Side-chain swaps in a nanobody against EthD

The target is the bacterial ethyl tert-butyl ether degradation protein EthD.

Target sequence: MVKIVFCLRRNPAMSTEEFQDYWRNRHASLVAERAASLGILRYVQSHRLQTAAFDYMADERGCHVPPYDGVAELWFGSEKVLTRTKAPPEAALEATRDLIADEARFIDLQNSPIFVAVEHEIL

Starting nanobody, numbered sequentially along the chain: DVQLVESGGGLVQPGGSLRLSCAASGRDFEYFSFGWFRQAPGKAREFVVAISRFGRTKDAVSLEGRFTISRDNAKNTVYLQINSLRPEDTAVYYCASVIILLGQPVEEPDAWAYWGQGTLVTVSS

Predicted starting complex, target first:
Amino acid sequence: MVKIVFCLRRNPAMSTEEFQDYWRNRHASLVAERAASLGILRYVQSHRLQTAAFDYMADERGCHVPPYDGVAELWFGSEKVLTRTKAPPEAALEATRDLIADEARFIDLQNSPIFVAVEHEIL
Amino acid sequence: DVQLVESGGGLVQPGGSLRLSCAASGRDFEYFSFGWFRQAPGKAREFVVAISRFGRTKDAVSLEGRFTISRDNAKNTVYLQINSLRPEDTAVYYCASVIILLGQPVEEPDAWAYWGQGTLVTVSS
């Protein structure tokens, strides 16, 4: 099993509240509707909590990179997706196009890292 | 949903240059990656060069950089510039496109979703 980890910085034209609402209530529906055609088995959004109680955690560790506004995680059934030798079906191509277009509406893409990961469960 | 039409093929002399065009119809050109393949008589279709959505390119190492791909999103057109033409470059040249989902081996013909009908390039000495 592999997953996509998408580390989001919000579109600077949006407030935090607008970004969180769009992501959770608008973009999430587009992902859910297209999950089967894309082979997405699980989709989780982690929204950054912005409370003073957590402000110093990064400073105490010497972490100086600004935090992301959230993280999206999408799970796929196997590493076979990475070694795929056949073009996706047309429905998957259209779903990918739709999600990429919608991501541009609320994500600062040039400052949002995305990568593929394999999980190692430690506990 | 996407139609690709190649043009610009023809008869050229060895050492010459040629520019092929691939006109893409349909929506969403800006989301596609494009590639050029070629097929010489009696041979399998082989990878020439590809270009990603934002302009990153990959070319077949054996072609020694003589083949350059570019794209013009305003004209919905992909180009193949072929320099220092050799008789072994004689082939039907095909344009292909796909929207990359995760990662795909762009050198593999089966990894591409849409194909043009091809344009013939003949290099004759």

All structures and binding effects here are computational predictions, and none has been measured.

Mutant 1. The swap p.Tyr31Leu replaces a CDR1 tyrosine that rests against Arg97, Ile100 and Ala101 of the target. It is predicted to diminish binding sharply. The mutant has no reliable docked position, so its contacts cannot be read. A broad aromatic ring probably covers this helical surface in a way the shorter leucine cannot. The starting nanobody remains the parent sequence.

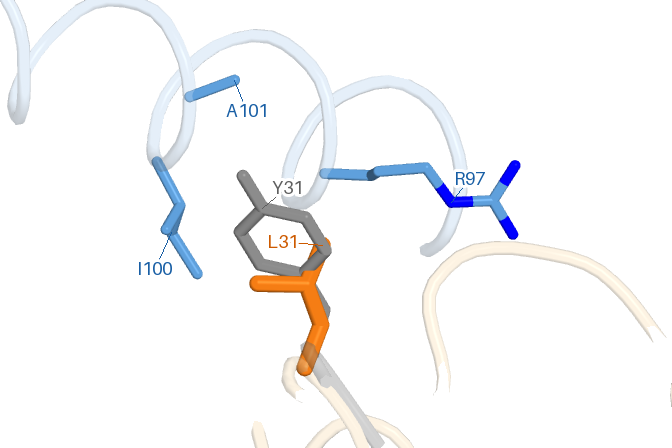
Close-up of p.Tyr31Leu, with the old side chain in gray, the new one in orange, and target residues Arg97, Ile100 and Ala101 in blue. Throughout, dashed lines are the polar contacts of just the one model drawn; only those that persist from model to model count as bonds in the text.

Mutant 2. In CDR3, p.Asp110Glu lengthens an acidic residue whose backbone hydrogen-bonds to the backbone of target Ala87. The predicted effect is neutral. Glu110 makes the same bond, and since that bond involves no side chain, an extra methylene plausibly matters little. The parent sequence keeps Asp110.

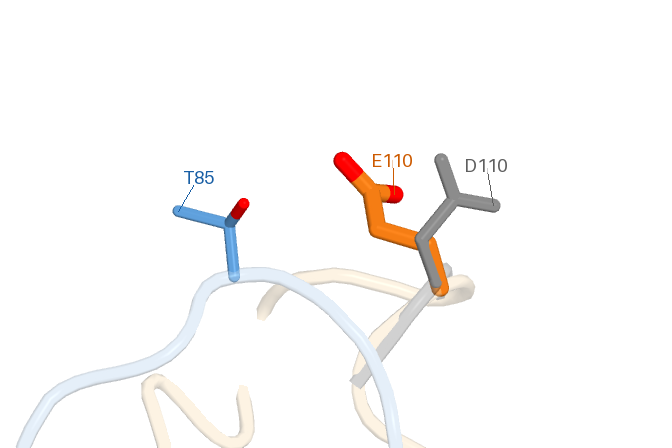
Close-up of p.Asp110Glu with target Thr85.

Mutant 3. Tyr114, at the end of CDR3, lies against target Leu93, and p.Tyr114Val exchanges its ring for a short, branched side chain. The predicted effect is strongly negative. No trustworthy arrangement of the complex emerges. Valine is hydrophobic too, but it likely lacks the reach to cover Leu93, so the tyrosine stays.

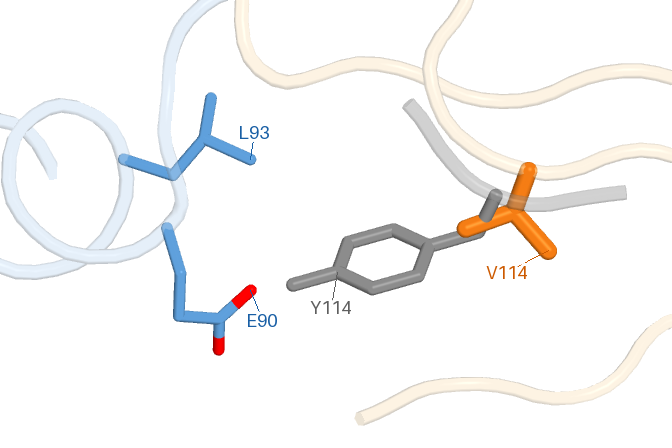
Close-up of p.Tyr114Val with target Glu90 and Leu93.

Mutant 4. The swap p.Pro105Ser removes a CDR3 proline that sits against Thr85 in a target loop. It is predicted to boost binding. Ser105 keeps that contact and hydrogen-bonds to the backbone of target Arg84 through both its own backbone and its hydroxyl. Nanobody Glu108 and Ala111 also settle against Thr85. Proline has neither an amide hydrogen nor a hydroxyl, so serine probably pairs better with this exposed stretch of main chain. This mutant becomes the parent sequence.

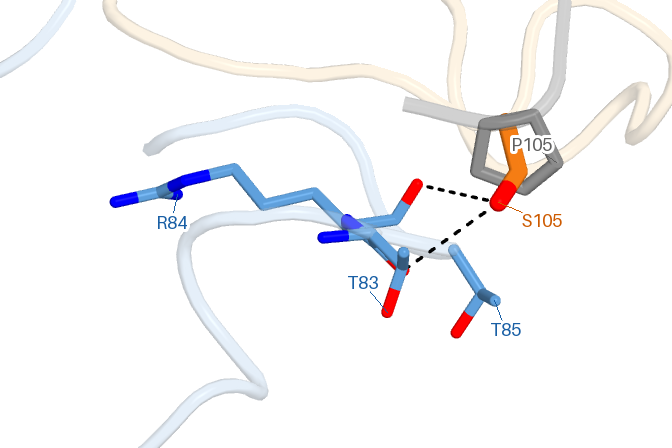
Close-up of p.Pro105Ser with target Thr83, Arg84 and Thr85.

Mutant 5. Leu101 in CDR3 touches target Leu38 and Thr96, and p.Leu101Trp puts a much larger side chain there. The predicted effect is positive. Trp101 retains those partners and also reaches Ile40, Phe76 and Leu99, suggesting that the indole fills a hydrophobic pocket that leucine only partly occupies. The backbone of nanobody Ile99 gains a hydrogen bond to target Arg84, while the Glu108 contact and the Ala111 backbone bond with target Thr85 disappear. Trp101 joins Ser105 in the parent sequence.

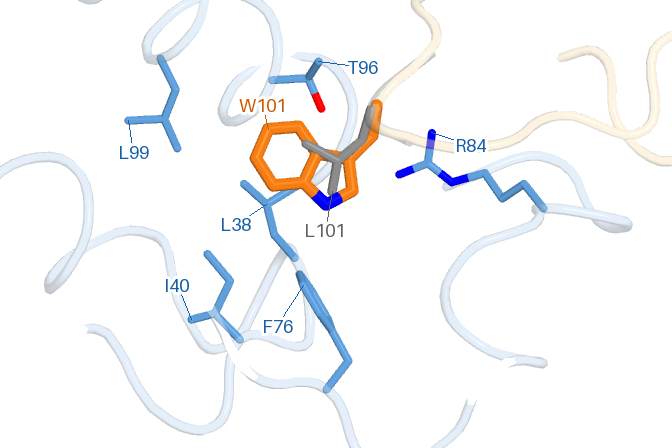
Close-up of p.Leu101Trp with target Leu38, Ile40, Phe76, Arg84, Thr96 and Leu99.

Mutant 6. Next along CDR3, p.Leu102His changes a leucine that in the current parent sequence contacts target Ile4, Phe76 and Leu82. This swap is predicted to diminish binding. His102 meets the same residues, but neighboring Trp101 loses touch with target Ile40. The polar imidazole probably suits these greasy surroundings poorly and may also nudge the tryptophan. The swap is dropped.

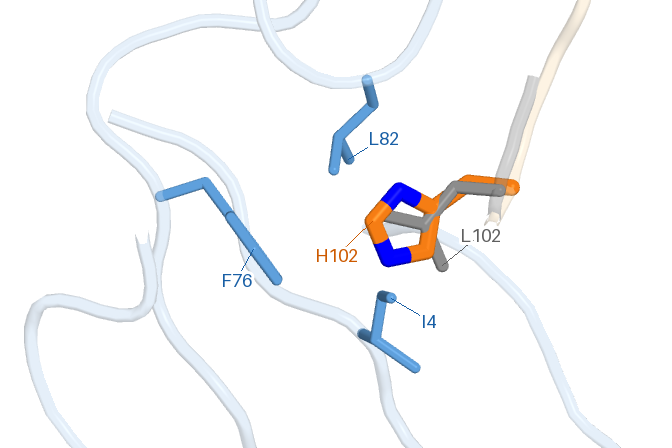
Close-up of p.Leu102His with target Ile4, Phe76 and Leu82.

Mutant 7. The swap p.Ile99Tyr alters a CDR3 residue that nestles against Leu93, Thr96 and Arg97 of a target helix and bonds to target Arg84 through its backbone. Predicted binding falls steeply. Tyr99 preserves these contacts, and nanobody Ala113 now meets Leu93. However, nanobody Tyr31, Val98 and Leu102 part from target Arg97, Pro88 and Leu82, respectively. The site seems to need isoleucine's compact shape, with a ring displacing the surrounding loops. Ile99 is retained.

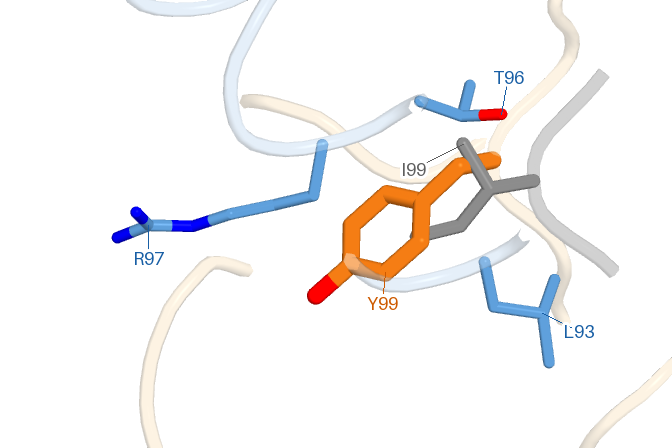
Close-up of p.Ile99Tyr with target Leu93, Thr96 and Arg97.

Mutant 8. Ala111 in CDR3 leans on target Thr85, and p.Ala111Glu gives it length and a negative charge. The predicted effect is negative. Glu111 still touches Thr85 but forms no salt bridge with nearby target Arg84 or Lys86. Nanobody Ile99 loses its bond to Arg84, Trp101 its contact with target Ile40, and Leu102 its contact with target Leu82. A larger side chain here probably shifts the loop, and the parent sequence is unchanged.

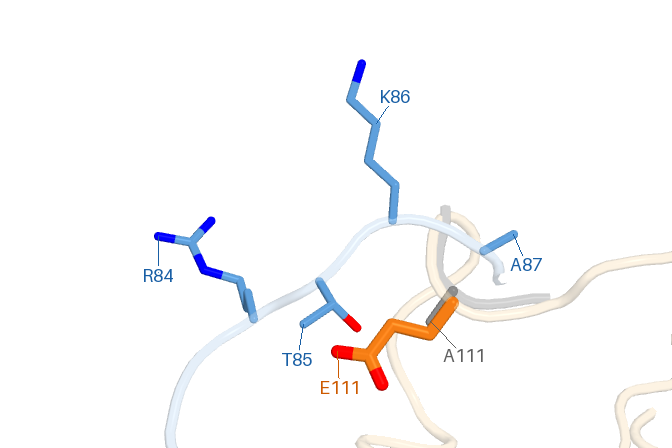
Close-up of p.Ala111Glu with target Arg84, Thr85, Lys86 and Ala87.

Mutant 9. At the same position, p.Ala111Asn replaces the methyl group beside target Thr85 with a neutral amide side chain. It is predicted to diminish binding greatly. Asn111 stays on Thr85 and hydrogen-bonds to the backbone of target Arg84 and Lys86, yet nanobody Ile99, Gly103 and Ser105 all give up backbone bonds to Arg84. The new bonds apparently come at the expense of the existing network. Both swaps at this position suggest that a small residue fits best, and alanine stays.

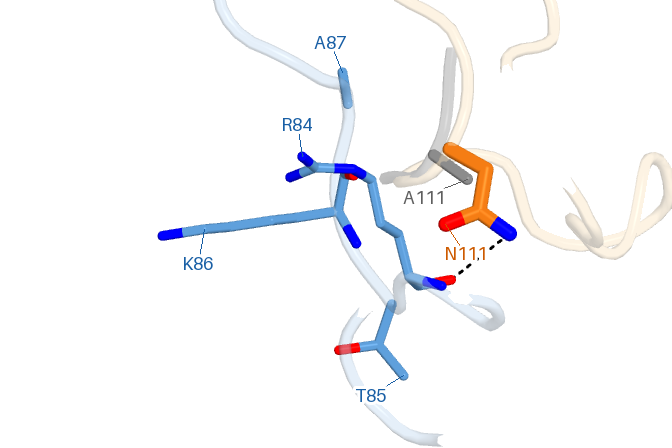
Close-up of p.Ala111Asn with target Arg84, Thr85, Lys86 and Ala87.

Mutant 10. The swap p.Trp112Thr shrinks a CDR3 residue that only grazes target Ala87. The predicted effect is strongly negative. Thr112 brushes Ala87 just as lightly, so direct contact does not explain the result. Nanobody Ile99 and Ser105 lose backbone bonds to target Arg84, and Ser105 leaves target Thr85. The tryptophan may brace CDR3 from within, and it remains in the parent sequence.

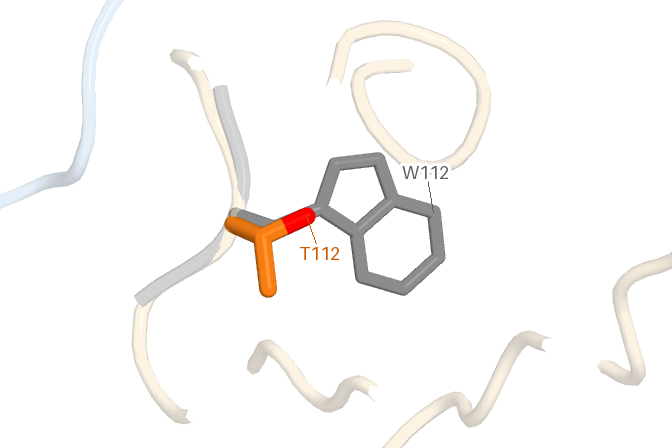
Close-up of p.Trp112Thr, with no target residue near enough to be drawn.

Mutant 11. With p.Ile99Gln, a flexible polar side chain replaces the isoleucine that lies on target Leu93, Thr96 and Arg97. A large drop in binding is predicted. Gln99 keeps Thr96, Arg97 and the backbone bond to target Arg84 but loses Leu93. Nanobody Tyr31, Val98 and Trp101 also separate from target Arg97, Pro88 and Ile40, respectively. Like tyrosine, glutamine probably cannot reproduce the snug fit of a branched hydrocarbon. The swap is discarded.

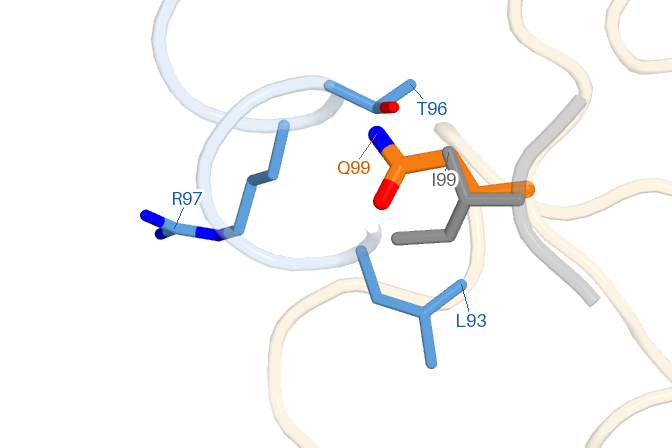
Close-up of p.Ile99Gln with target Leu93, Thr96 and Arg97.

Mutant 12. Ser105 shares a backbone hydrogen bond with target Arg84 and touches Thr85, and p.Ser105Ile makes this position bulkier and nonpolar. The swap is predicted to diminish binding. Ile105 only skims Arg84, and the loop's contacts reshuffle. Nanobody Gln104 and Ala111 gain backbone bonds to Arg84, and Leu102 meets target Val81. Meanwhile Ile99 loses its bond to Arg84, Gly103 its bond to target Leu82, and Trp101 its contact with target Ile40. A small polar residue seems to lie more easily along this target loop, so Ser105 stays.

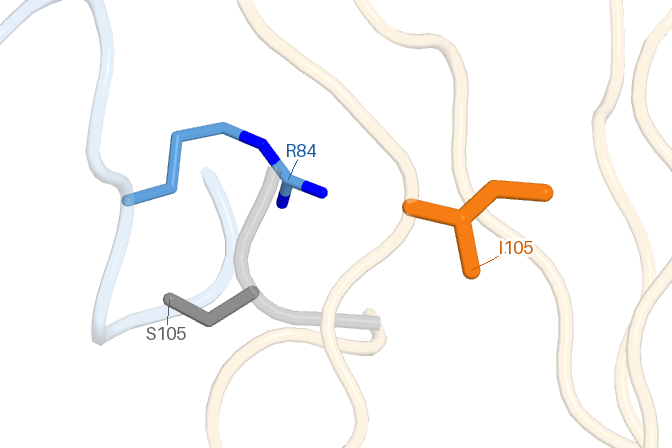
Close-up of p.Ser105Ile with target Arg84, the earlier nanobody overlaid on the new pose.

Mutant 13. The swap p.Leu102Val shortens the side chain that touches target Ile4, Phe76 and Leu82. The predicted effect is positive. Of these partners, Val102 keeps only Leu82, and nanobody Ile99 loses its backbone bond to target Arg84, so the contacts do not explain the gain. One possibility, consistent with the histidine result, is that a small nonpolar residue sits more comfortably beside Trp101. The parent sequence now carries Ser105, Trp101 and Val102.

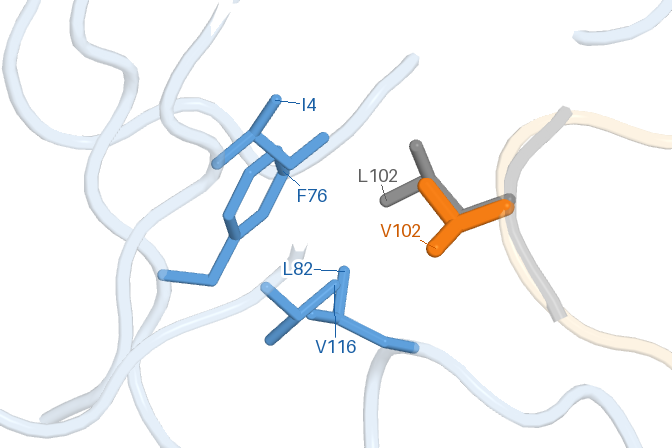
Close-up of p.Leu102Val with target Ile4, Phe76, Leu82 and Val116.

Mutant 14. Trp101 contacts target Leu38, Ile40, Phe76, Thr96 and Leu99, and p.Trp101Ile substitutes an aliphatic side chain. This is predicted to diminish binding. Ile101 holds on to Leu38 and Thr96 but trades the other partners for target Arg84, Pro88 and Ala92. Like the original leucine, it appears too small to fill the pocket lined by Ile40, Phe76 and Leu99. The tryptophan is kept.

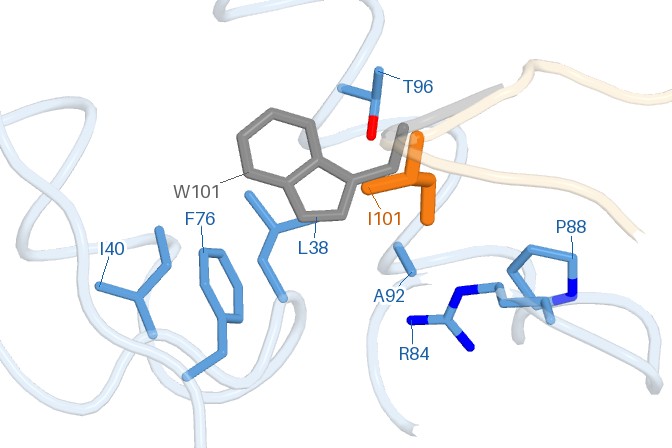
Close-up of p.Trp101Ile with target Leu38, Ile40, Phe76, Arg84, Pro88, Ala92 and Thr96.

Mutant 15. The swap p.Gly103Ile adds a side chain to a CDR3 glycine whose backbone hydrogen-bonds to the backbone of target Leu82 and Arg84. The predicted effect is strongly negative. Ile103 makes no lasting contact with the target, and nanobody Trp101 loses target Ile40, although Ile99 regains target Arg97. Glycine likely permits a close approach or backbone bend that a branched residue cannot manage. The parent sequence keeps Gly103.

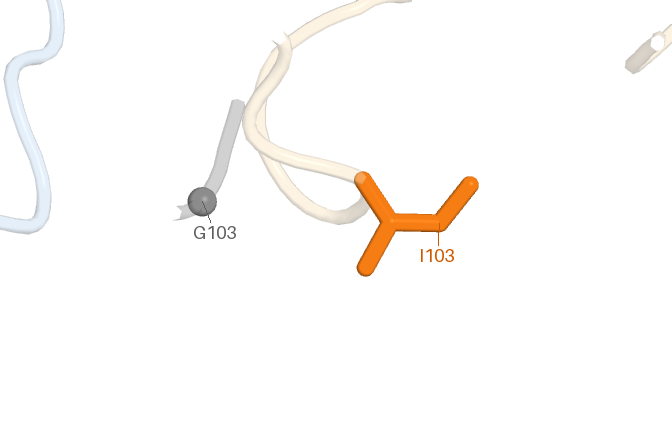
Close-up of p.Gly103Ile, the earlier nanobody overlaid on the new pose, with no target residue near enough to be drawn.

Mutant 16. The same glycine, paired with target Leu82 and Arg84, receives a hydroxyl-bearing side chain in p.Gly103Thr. Binding is predicted to weaken severely. The mutant cannot be placed on the target with confidence. Threonine and isoleucine differ in polarity but both branch next to the backbone, which points to shape as the likely problem. This swap is also dropped.

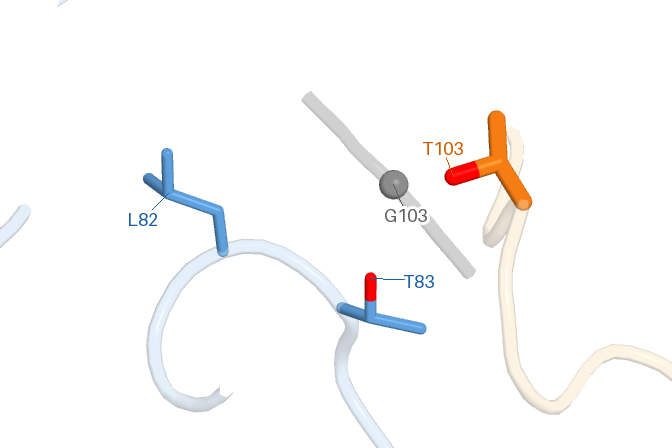
Close-up of p.Gly103Thr with target Leu82 and Thr83, the mutant overlaid on the earlier design's pose.

Mutant 17. The nanobody's Ile100, in CDR3, makes only glancing contact with Thr96 and the target's own Ile100, and p.Ile100Phe makes it aromatic. The swap is predicted to diminish binding markedly. Phe100 merely brushes Thr96, while nanobody Trp101 loses target Ile40, and Gly103 and Ser105 lose their backbone bonds to target Arg84. The ring may distort the loop that positions these residues. The parent sequence stands.

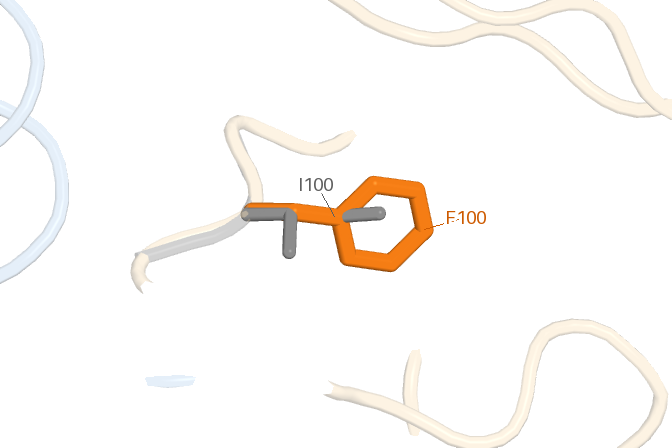
Close-up of p.Ile100Phe, with no target residue near enough to be drawn.

Mutant 18. The swap p.Ile99Phe places a nonpolar ring where isoleucine now touches target Leu93 and Thr96. The predicted effect is strongly negative. No dependable bound structure results. Taken with the tyrosine and glutamine mutants, this suggests that hydrophobicity is not enough and that the site also needs a compact, branched shape. Ile99 stays.

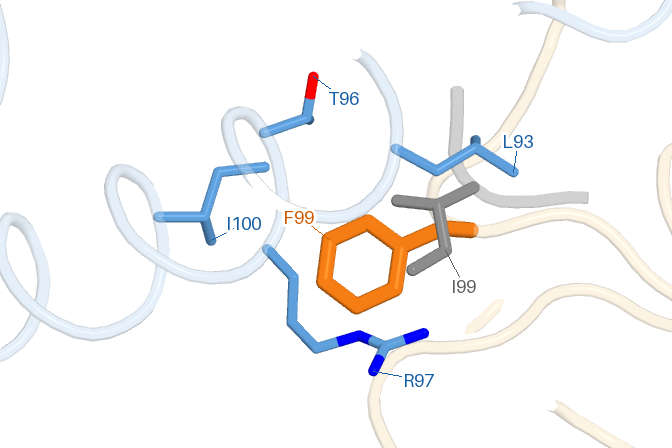
Close-up of p.Ile99Phe with target Leu93, Thr96, Arg97 and Ile100.

The best design overall is mutant 13, which combines p.Leu101Trp, p.Leu102Val and p.Pro105Ser. It is predicted to bind far better than the starting nanobody, and its interface is modelled with confidence.

Final sequence: DVQLVESGGGLVQPGGSLRLSCAASGRDFEYFSFGWFRQAPGKAREFVVAISRFGRTKDAVSLEGRFTISRDNAKNTVYLQINSLRPEDTAVYYCASVIIWVGQSVEEPDAWAYWGQGTLVTVSS

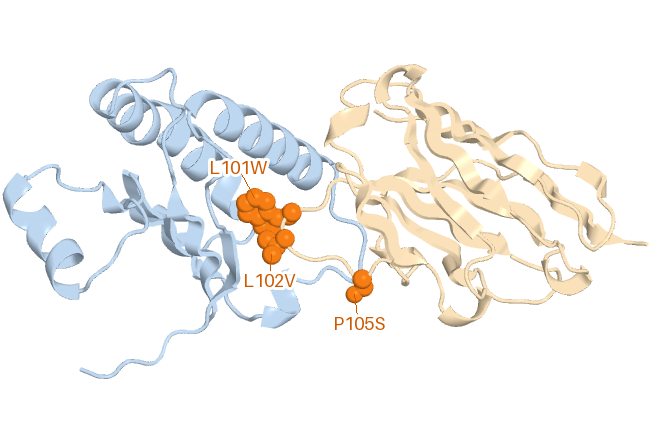
The whole final complex, with the target in pale blue, the nanobody in pale orange, and the side chains that differ from the start as orange spheres.

Against EthD, the predictions favor a large aromatic at nanobody position 101, filling the pocket formed by target Leu38, Ile40, Phe76, Thr96 and Leu99, with a small hydrophobic residue at 102 beside target Leu82. Along the target helix, they favor nanobody Ile99 against Leu93 and Thr96, Tyr114 against Leu93, and Tyr31 against Arg97, Ile100 and Ala101. Nanobody Asp28 also forms a salt bridge with Arg97, and Val98 touches target Pro88, though neither position is varied here.

Along target residues 82 to 87, the predictions favor backbone pairing and small side chains: glycine at nanobody position 103, serine at 105 and alanine at 111. Position 110 bonds through its backbone and accepts either acidic residue. The changes to avoid are rings or polar groups at 99, histidine at 102, added bulk at 103, 105 or 111, and smaller aliphatic residues at 31, 101 or 114. Nanobody Ile100 and Trp112 are also best preserved, since they hardly meet the target yet appear to hold CDR3 in the shape its predicted binding depends on.